Mutations in a nanobody designed against a cyanobacterial plasmid stabilization system protein

The target is a plasmid stabilization system protein from Cyanophyceae.

Target sequence: MEVQFSKRAVRFLKKQDAKTADRIRQKILQLQSMLEVEGVIPFNELDIKKLKGQWDGYFRLRIGQIRVIFTVVAGEIEVLLIYDIDVRGSVYE

Starting nanobody, numbered sequentially along the chain: QVQLQESGGGLVQAGGSLRLSCAASGRTSNILLMGWFRQAPGKEREFVAAVFWDGDNTYNADSVKGRFTISRDNAKNTVSLQMNSLKPEDTAVYYCAAYQPTGSRPSYEYYWGQGTQVTVSS

The predicted pose of the binder on its target:
């Protein structure tokens, strides 16, 4: 399974200190690994919520105050797209 | 169901260019990704390129990277494949595909067009 990062996700990671960026990358690697092994989204093992409405087919992974928006394509191709990464509290501050 | 209609195939000399188009109609609101696959005679269907519904995130097979460009016009529900520097090895039937819910959650499936022939002469 290939992991692809959107331009927005890359920009966010570049703004983080190395320790925070590594924590995010390790969680994404954990998500990728579990998807490859189990073939299902690991709702029980990771803090993941399915999104609705115009975001149907997308999911949110929470890492503390960090929110990762992703989607998974399976079958003919297999891609984990990291659509966005942001800080939930930053909108109010 | 989604309906997919390809256009733009044809005969072209090696080194030439073609632009394929695919129009999606019917049930289009939940298409997660659209793309192109191809099948040469006697070979398995292979992935060529795809673009997510946002139009910004694209994925290309290594064999066409740098030569083929996929783009999406969300206003028209069309996806296009610009094929440059064509080689005889690119000769195939090209299929448009849409990755979309089947109506039974959470299942997603590929839906296919009828295909368009691309022939690259040496």
């Amino acid at each position: 399974m290939e992991v692809q990062f959107s331009k927005r996700a890359v920009r966010f990671l570049k703004k983080q200190d190395a320790k925070t960026a590594d924590r995010i990358r390790q969680k994404i690697l954990q998500l990728q690994s579990m998807l490859e092994v189990e073939g299902v989204i690991p709702f029980n093992e990771l803090d993941i919520k399915k999104l609705k409405g115009q975001w149907d087919g997308y999911f949110r992974l929470r890492i503390g105050q960090i929110r990762v928006i992703f989607t998974v394509v399976a079958g003919e191709i297999e891609v984990l797209l990291i659509y966005d990464i942001d800080v939930r509290g930053s909108v109010y501050e | 169901q989604v309906q997919l209609q390809e256009s733009g195939g044809g005969l072209v000399q090696a080194g030439g260019s073609l632009r394929l188009s695919c129009a999606a109609s019917g049930r289009t609101s939940n298409i997660l990704l659209m793309g192109w696959f191809r099948q040469a005679p006697g070979k398995e269907r292979e992935f060529v390129a795809a673009v997510f519904w946002d139009g910004d995130n694209t994925y290309n097979a290594d064999s066409v990277k740098g030569r083929f460009t996929i783009s999406r016009d969300n206003a028209k529900n069309t996806v296009s494949l610009q094929m440059n520097s064509l080689k005889p090895e690119d000769t195939a039937v090209y299929y448009c595909a849409a990755y979309q819910p089947t109506g039974s959650r959470p299942s997603y499936e590929y839906y296919w067009g009828q295909g368009t022939q691309v022939t690259v002469s040496s």

All structures and binding effects described here are computed, not measured.

Round 1 tests Y110M in the nanobody's CDR3. Tyr110 hydrogen-bonds to the backbone of target Ala74 and Ile77 and rests against Gly75 and Glu76. Predicted affinity decreases sharply, and the model finds no reliable binding mode. Methionine has neither the ring nor the hydroxyl, and this target loop probably needs one or both.

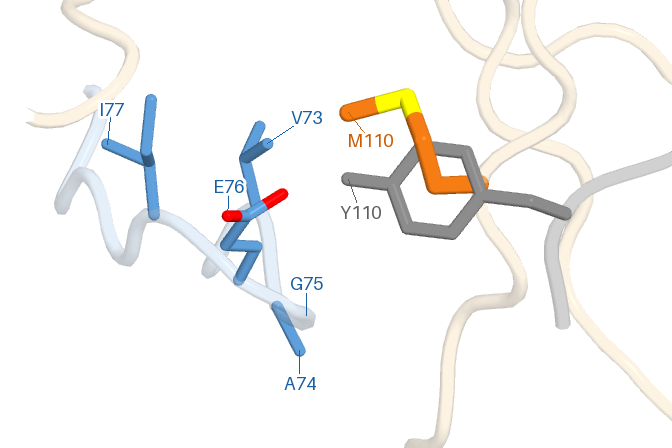
Y110M near Ala74 to Ile77, with the old side chain in gray, the new one in orange and target residues in blue. Only one of the repeated predictions is pictured each time, with dashes for its possible hydrogen bonds; the text counts only contacts that most of the models share.

Round 2 makes Y99N, also in CDR3. Tyr99 lies against target Val73 and hydrogen-bonds to the Ala74 backbone. The mutation is predicted to be very harmful, leaving the complex poorly defined. Asparagine is likely too short and polar to cover the valine.

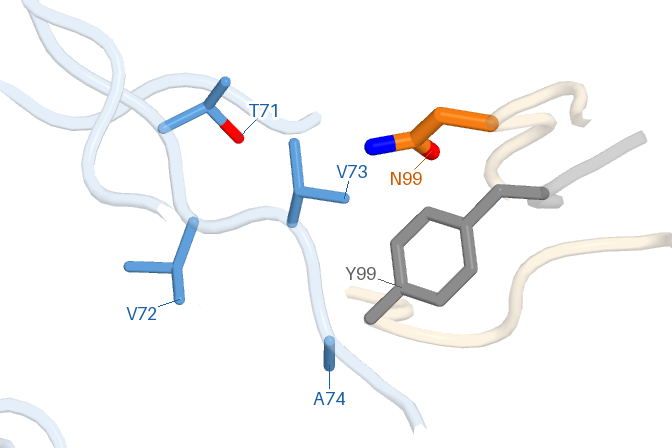
Y99N beside target Val73 and Ala74.

Round 3 returns to Tyr110 and its hold on the target's Ala74–Ile77 loop with Y110R. By the model, the variant is far less likely to bind, and its placement is uncertain. Arginine could in principle pair with target Glu76, but apparently cannot replace the tyrosine's fit.

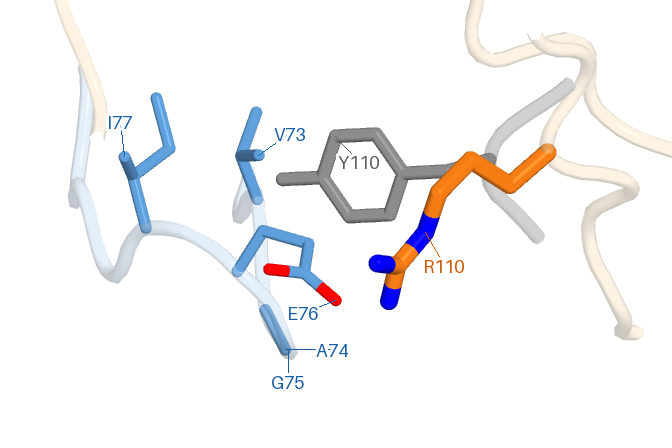
Y110R overlaid on the baseline pose near target Ala74 to Ile77.

In round 4, Y99R replaces the ring that meets target Val73 and Ala74. Predicted affinity again drops steeply, with no dependable pose. A flexible, charged side chain is presumably a poor partner for this nonpolar patch.

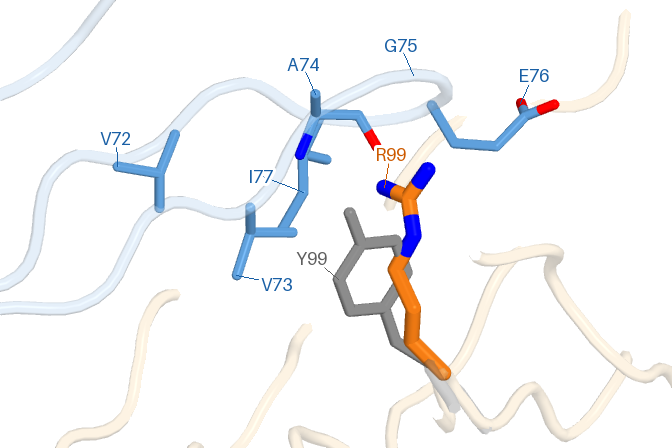
Y99R overlaid on the baseline pose near target Val73 and Ala74.

Round 5 combines N30S/Y110R. Asn30, in CDR1, only grazes target Asp56, while Tyr110 holds the Ala74–Ile77 loop. The pair is predicted to be strongly harmful and yields no trustworthy complex. Y110R alone behaves similarly, so Ser30 offers no rescue and its own effect is unknown.

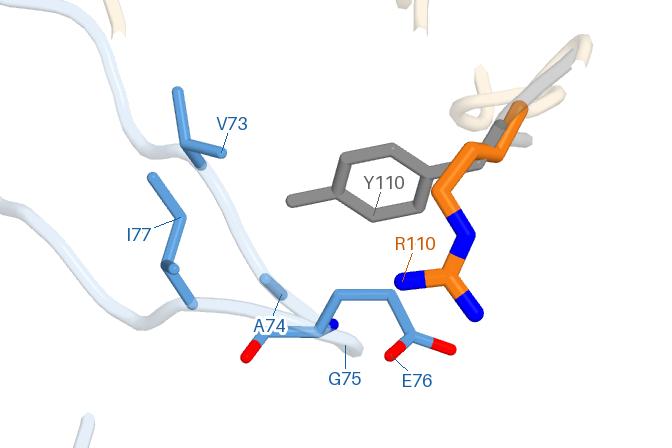
Y110R from the double mutant, overlaid on the baseline pose near target Ala74 to Ile77.

Round 6 introduces L32W/T58Y. Leu32 in CDR1 contacts target Tyr58 and Thr71, and the nanobody's Thr58 in CDR2 brushes target Gln4. The model rates binding much less likely and cannot settle on an orientation. Either larger side chain could crowd the interface, but their effects cannot be separated.

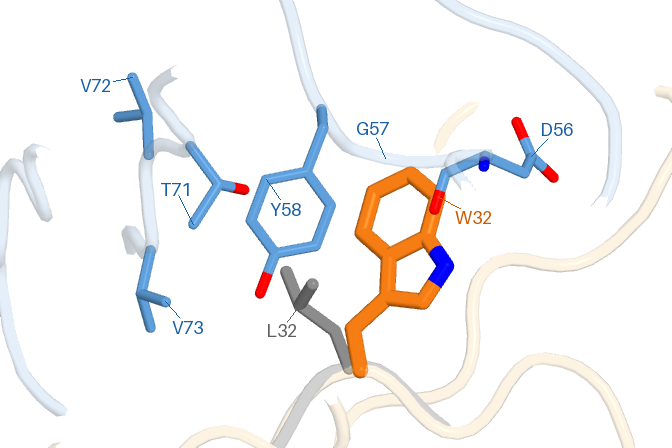
L32W overlaid on the baseline pose near target Tyr58 and Thr71.

Round 7 tests Y108G, removing a CDR3 side chain where the nanobody touches target Gly57 and hydrogen-bonds to its backbone. Predicted affinity increases, and this variant becomes the baseline. Gly108 makes no lasting contact, and the pose shifts. Nanobody Tyr110 now lies against Ala74 and leaves Gly75, Leu33 leaves Val73, and Tyr99 loses its bond to Ala74. These changes do not readily explain the gain, though a smaller, more flexible residue may let CDR3 settle more comfortably.

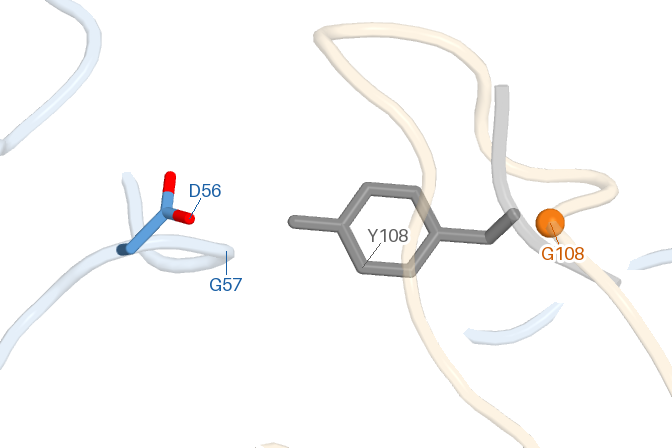
Y108G beside target Asp56 and Gly57.

Round 8 applies Y99H to the new baseline, in which Tyr99 still covers target Val73. The change is predicted to be highly harmful, and no convincing pose emerges. Histidine is aromatic, but probably too small or polar for this site.

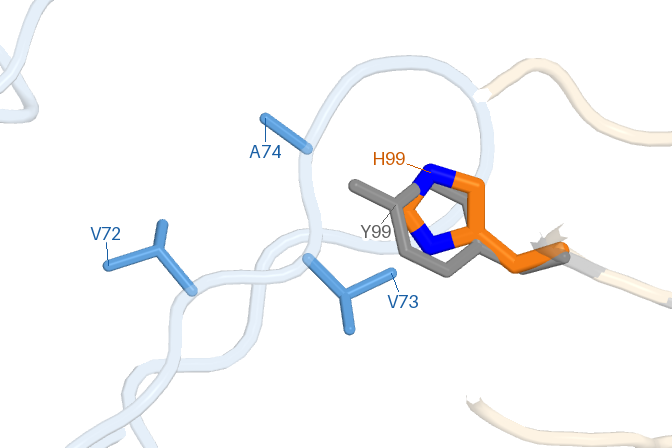
Y99H overlaid on the baseline pose near target Val73 and Ala74.

In round 9, F52S alters a CDR2 residue seated on target Val73, Val79 and Leu81. Predicted affinity falls greatly, and the binding mode becomes uncertain. Serine would leave this hydrophobic strand surface largely uncovered, which likely accounts for the loss.

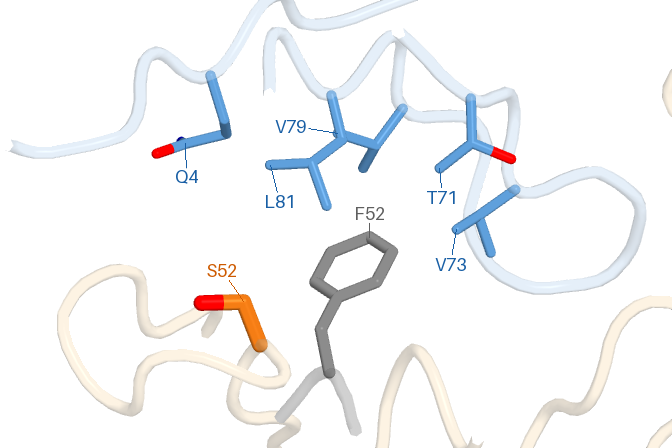
F52S facing target Val73, Val79 and Leu81.

Round 10 makes N57D in CDR2, where Asn57 touches target Ser6 and Leu81. The variant is much less likely to bind, by the model, and lacks a well-defined pose. Aspartate keeps the size but gives up the amide's hydrogen-bond donor and brings a charge close to a leucine, either of which could be costly.

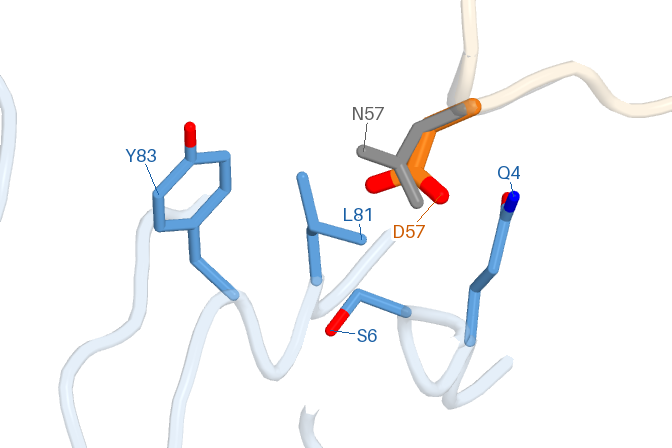
N57D overlaid on the baseline pose near target Gln4, Ser6 and Leu81.

Round 11 tests Y59V. Tyr59, in CDR2, hydrogen-bonds to target Glu2 and contacts Glu2, Ile77 and Val79. Predicted affinity increases greatly, and the mutation joins Y108G in the baseline. Val59 has only slight contact with Glu2, Gln4 and Val79. Elsewhere, nanobody Leu33 regains Val73, Tyr110 regains Gly75, and Asp54 meets Tyr83. The bulky tyrosine may have kept the rest of the nanobody from seating closely.

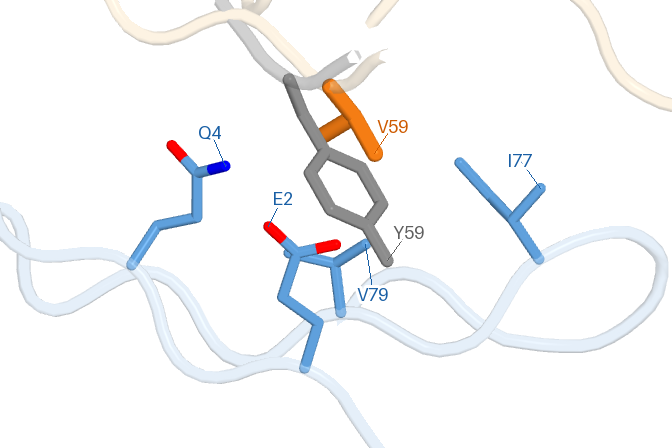
Y59V near target Glu2, Gln4, Ile77 and Val79.

Round 12 pairs F52L/Y99I. Both original rings touch target Val73, and Phe52 also reaches Val79 and Leu81. Together the mutations are predicted to be very harmful, with no reliable arrangement of the complex. Hydrophobic character alone seems insufficient at one or both positions, although neither mutation is isolated.

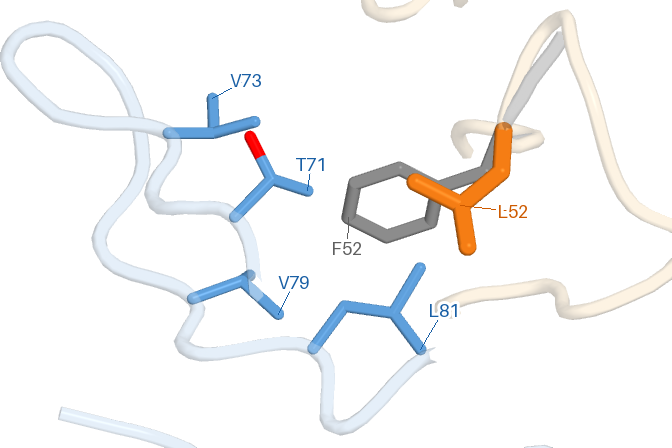
F52L overlaid on the baseline pose near target Val73, Val79 and Leu81.

In round 13, Y99F removes only the hydroxyl from the ring over target Val73. The mutation is predicted to be harmless but no real improvement, so the baseline keeps tyrosine. Phe99 preserves the Val73 contact. Nanobody Pro106 gains a backbone hydrogen bond with Ala74, while Leu33 loses Val73 and Tyr110 loses its bond to Ile77. Alongside the other substitutions at position 99, this suggests that the six-membered ring matters and the hydroxyl is dispensable.

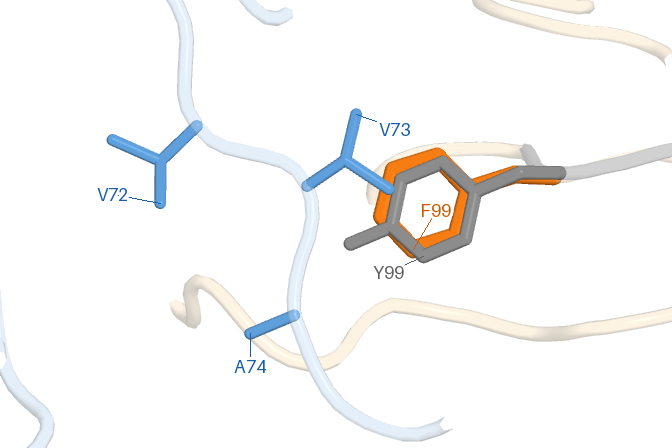
Y99F beside target Val73 and Ala74.

Round 14 makes L32H, replacing the leucine that lies against target Tyr58. By the model, this variant is less likely to bind. His32 touches Gly57, Tyr58 and Thr71 and hydrogen-bonds to Thr71, and nanobody Asn30 gains a bond to Asp56. However, nanobody Leu33 leaves Val73, and Asn57 loses its hydrogen bonds to Gln4 and the Phe5 backbone. The local gains appear to cost more valuable contacts elsewhere.

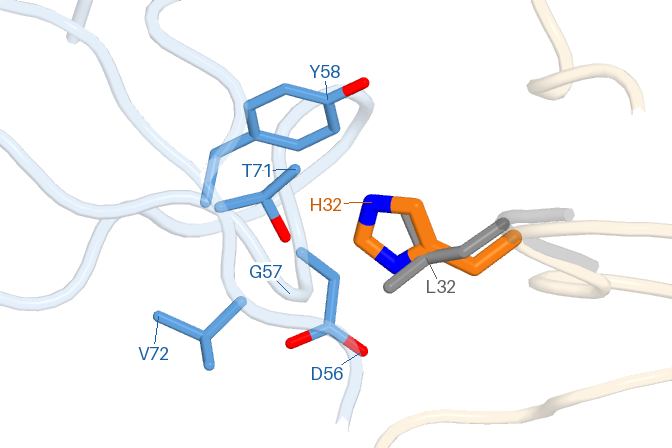
L32H among target Gly57, Tyr58 and Thr71.

Round 15 tests Y110D. In the current baseline, Tyr110 lies along target Ala74, Gly75 and Glu76 and hydrogen-bonds to the backbone of Ala74, Glu76 and Ile77. Predicted affinity decreases markedly. The pose shifts, and Asp110 forms a salt bridge with target Arg8. Nanobody Leu32 moves from Tyr58 to Leu81, Pro101 meets Tyr58, and Leu33 loses Val73 and Ile77. As with methionine and arginine, losing the tyrosine's grip is the likely cause, and the new salt bridge does not compensate.

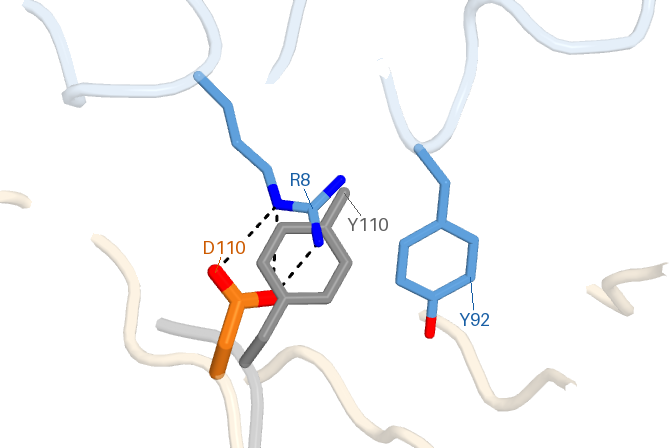
Y110D with the baseline nanobody laid onto the new pose, near target Arg8 and Tyr92.

Round 16 combines D54Y/G103D. Asp54 in CDR2 hydrogen-bonds to target Tyr58 and touches Tyr83, while the backbone of Gly103 in CDR3 bonds to target Lys50. The pair is predicted to be helpful and is carried forward. Tyr54 nestles against Trp55, Tyr58 and Tyr83, whereas Asp103 has no persistent contact. Nanobody Asn30 now touches Asp56 and bonds to the Gly53 and Gln54 backbone, while Leu33 leaves Ile77 and Pro106 leaves Gly39 and Val40. The new aromatic cluster is a plausible source of the gain, but neither mutation is tested alone.

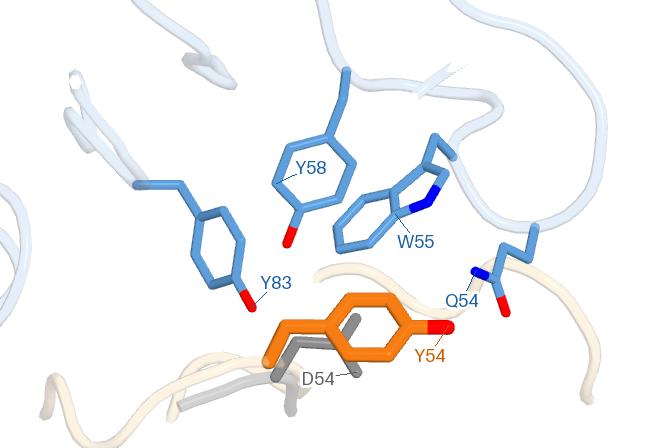
D54Y beside target Trp55, Tyr58 and Tyr83.

The best design carries D54Y/Y59V/G103D/Y108G. It has a confidently modelled interface and is predicted to be far more likely to bind than the starting nanobody.

Final sequence: QVQLQESGGGLVQAGGSLRLSCAASGRTSNILLMGWFRQAPGKEREFVAAVFWYGDNTVNADSVKGRFTISRDNAKNTVSLQMNSLKPEDTAVYYCAAYQPTDSRPSGEYYWGQGTQVTVSS

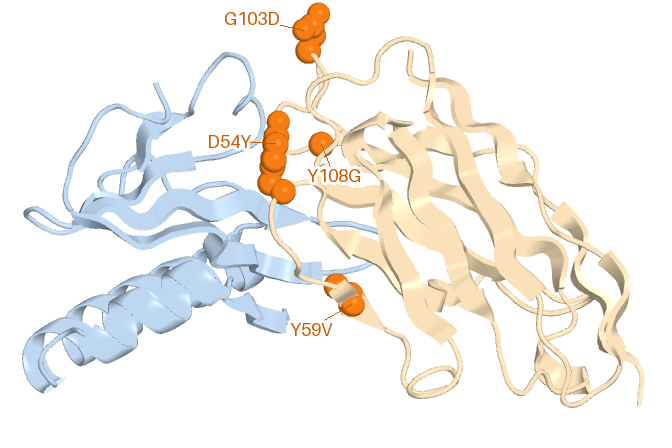
The final complex, with the target in pale blue, the nanobody in pale orange and the mutated side chains as orange spheres.

For this target, the predictions favor aromatic side chains at the center of the interface: nanobody Tyr110 along the Ala74–Ile77 loop, Phe52 over Val73, Val79 and Leu81, and tyrosine or phenylalanine at position 99 against Val73. They also favor a neutral Asn57 bonding to target Gln4 and Phe5, and leucine over histidine at position 32. Tyr54 appears to suit the target's Trp55, Tyr58 and Tyr83, though its support comes only from a double mutant. Framework residues Phe37, Arg45 and Trp112 surround target Glu76, Arg45 through a salt bridge, and Phe47 meets Ile77, but none of these is tested.

At positions 59 and 108, the predictions favor valine and glycine over tyrosine, even at the cost of a direct hydrogen bond. They disfavor replacing the central rings with small, flexible or charged side chains, placing an acid at position 57, and adding a polar contact that unsettles the rest of the interface.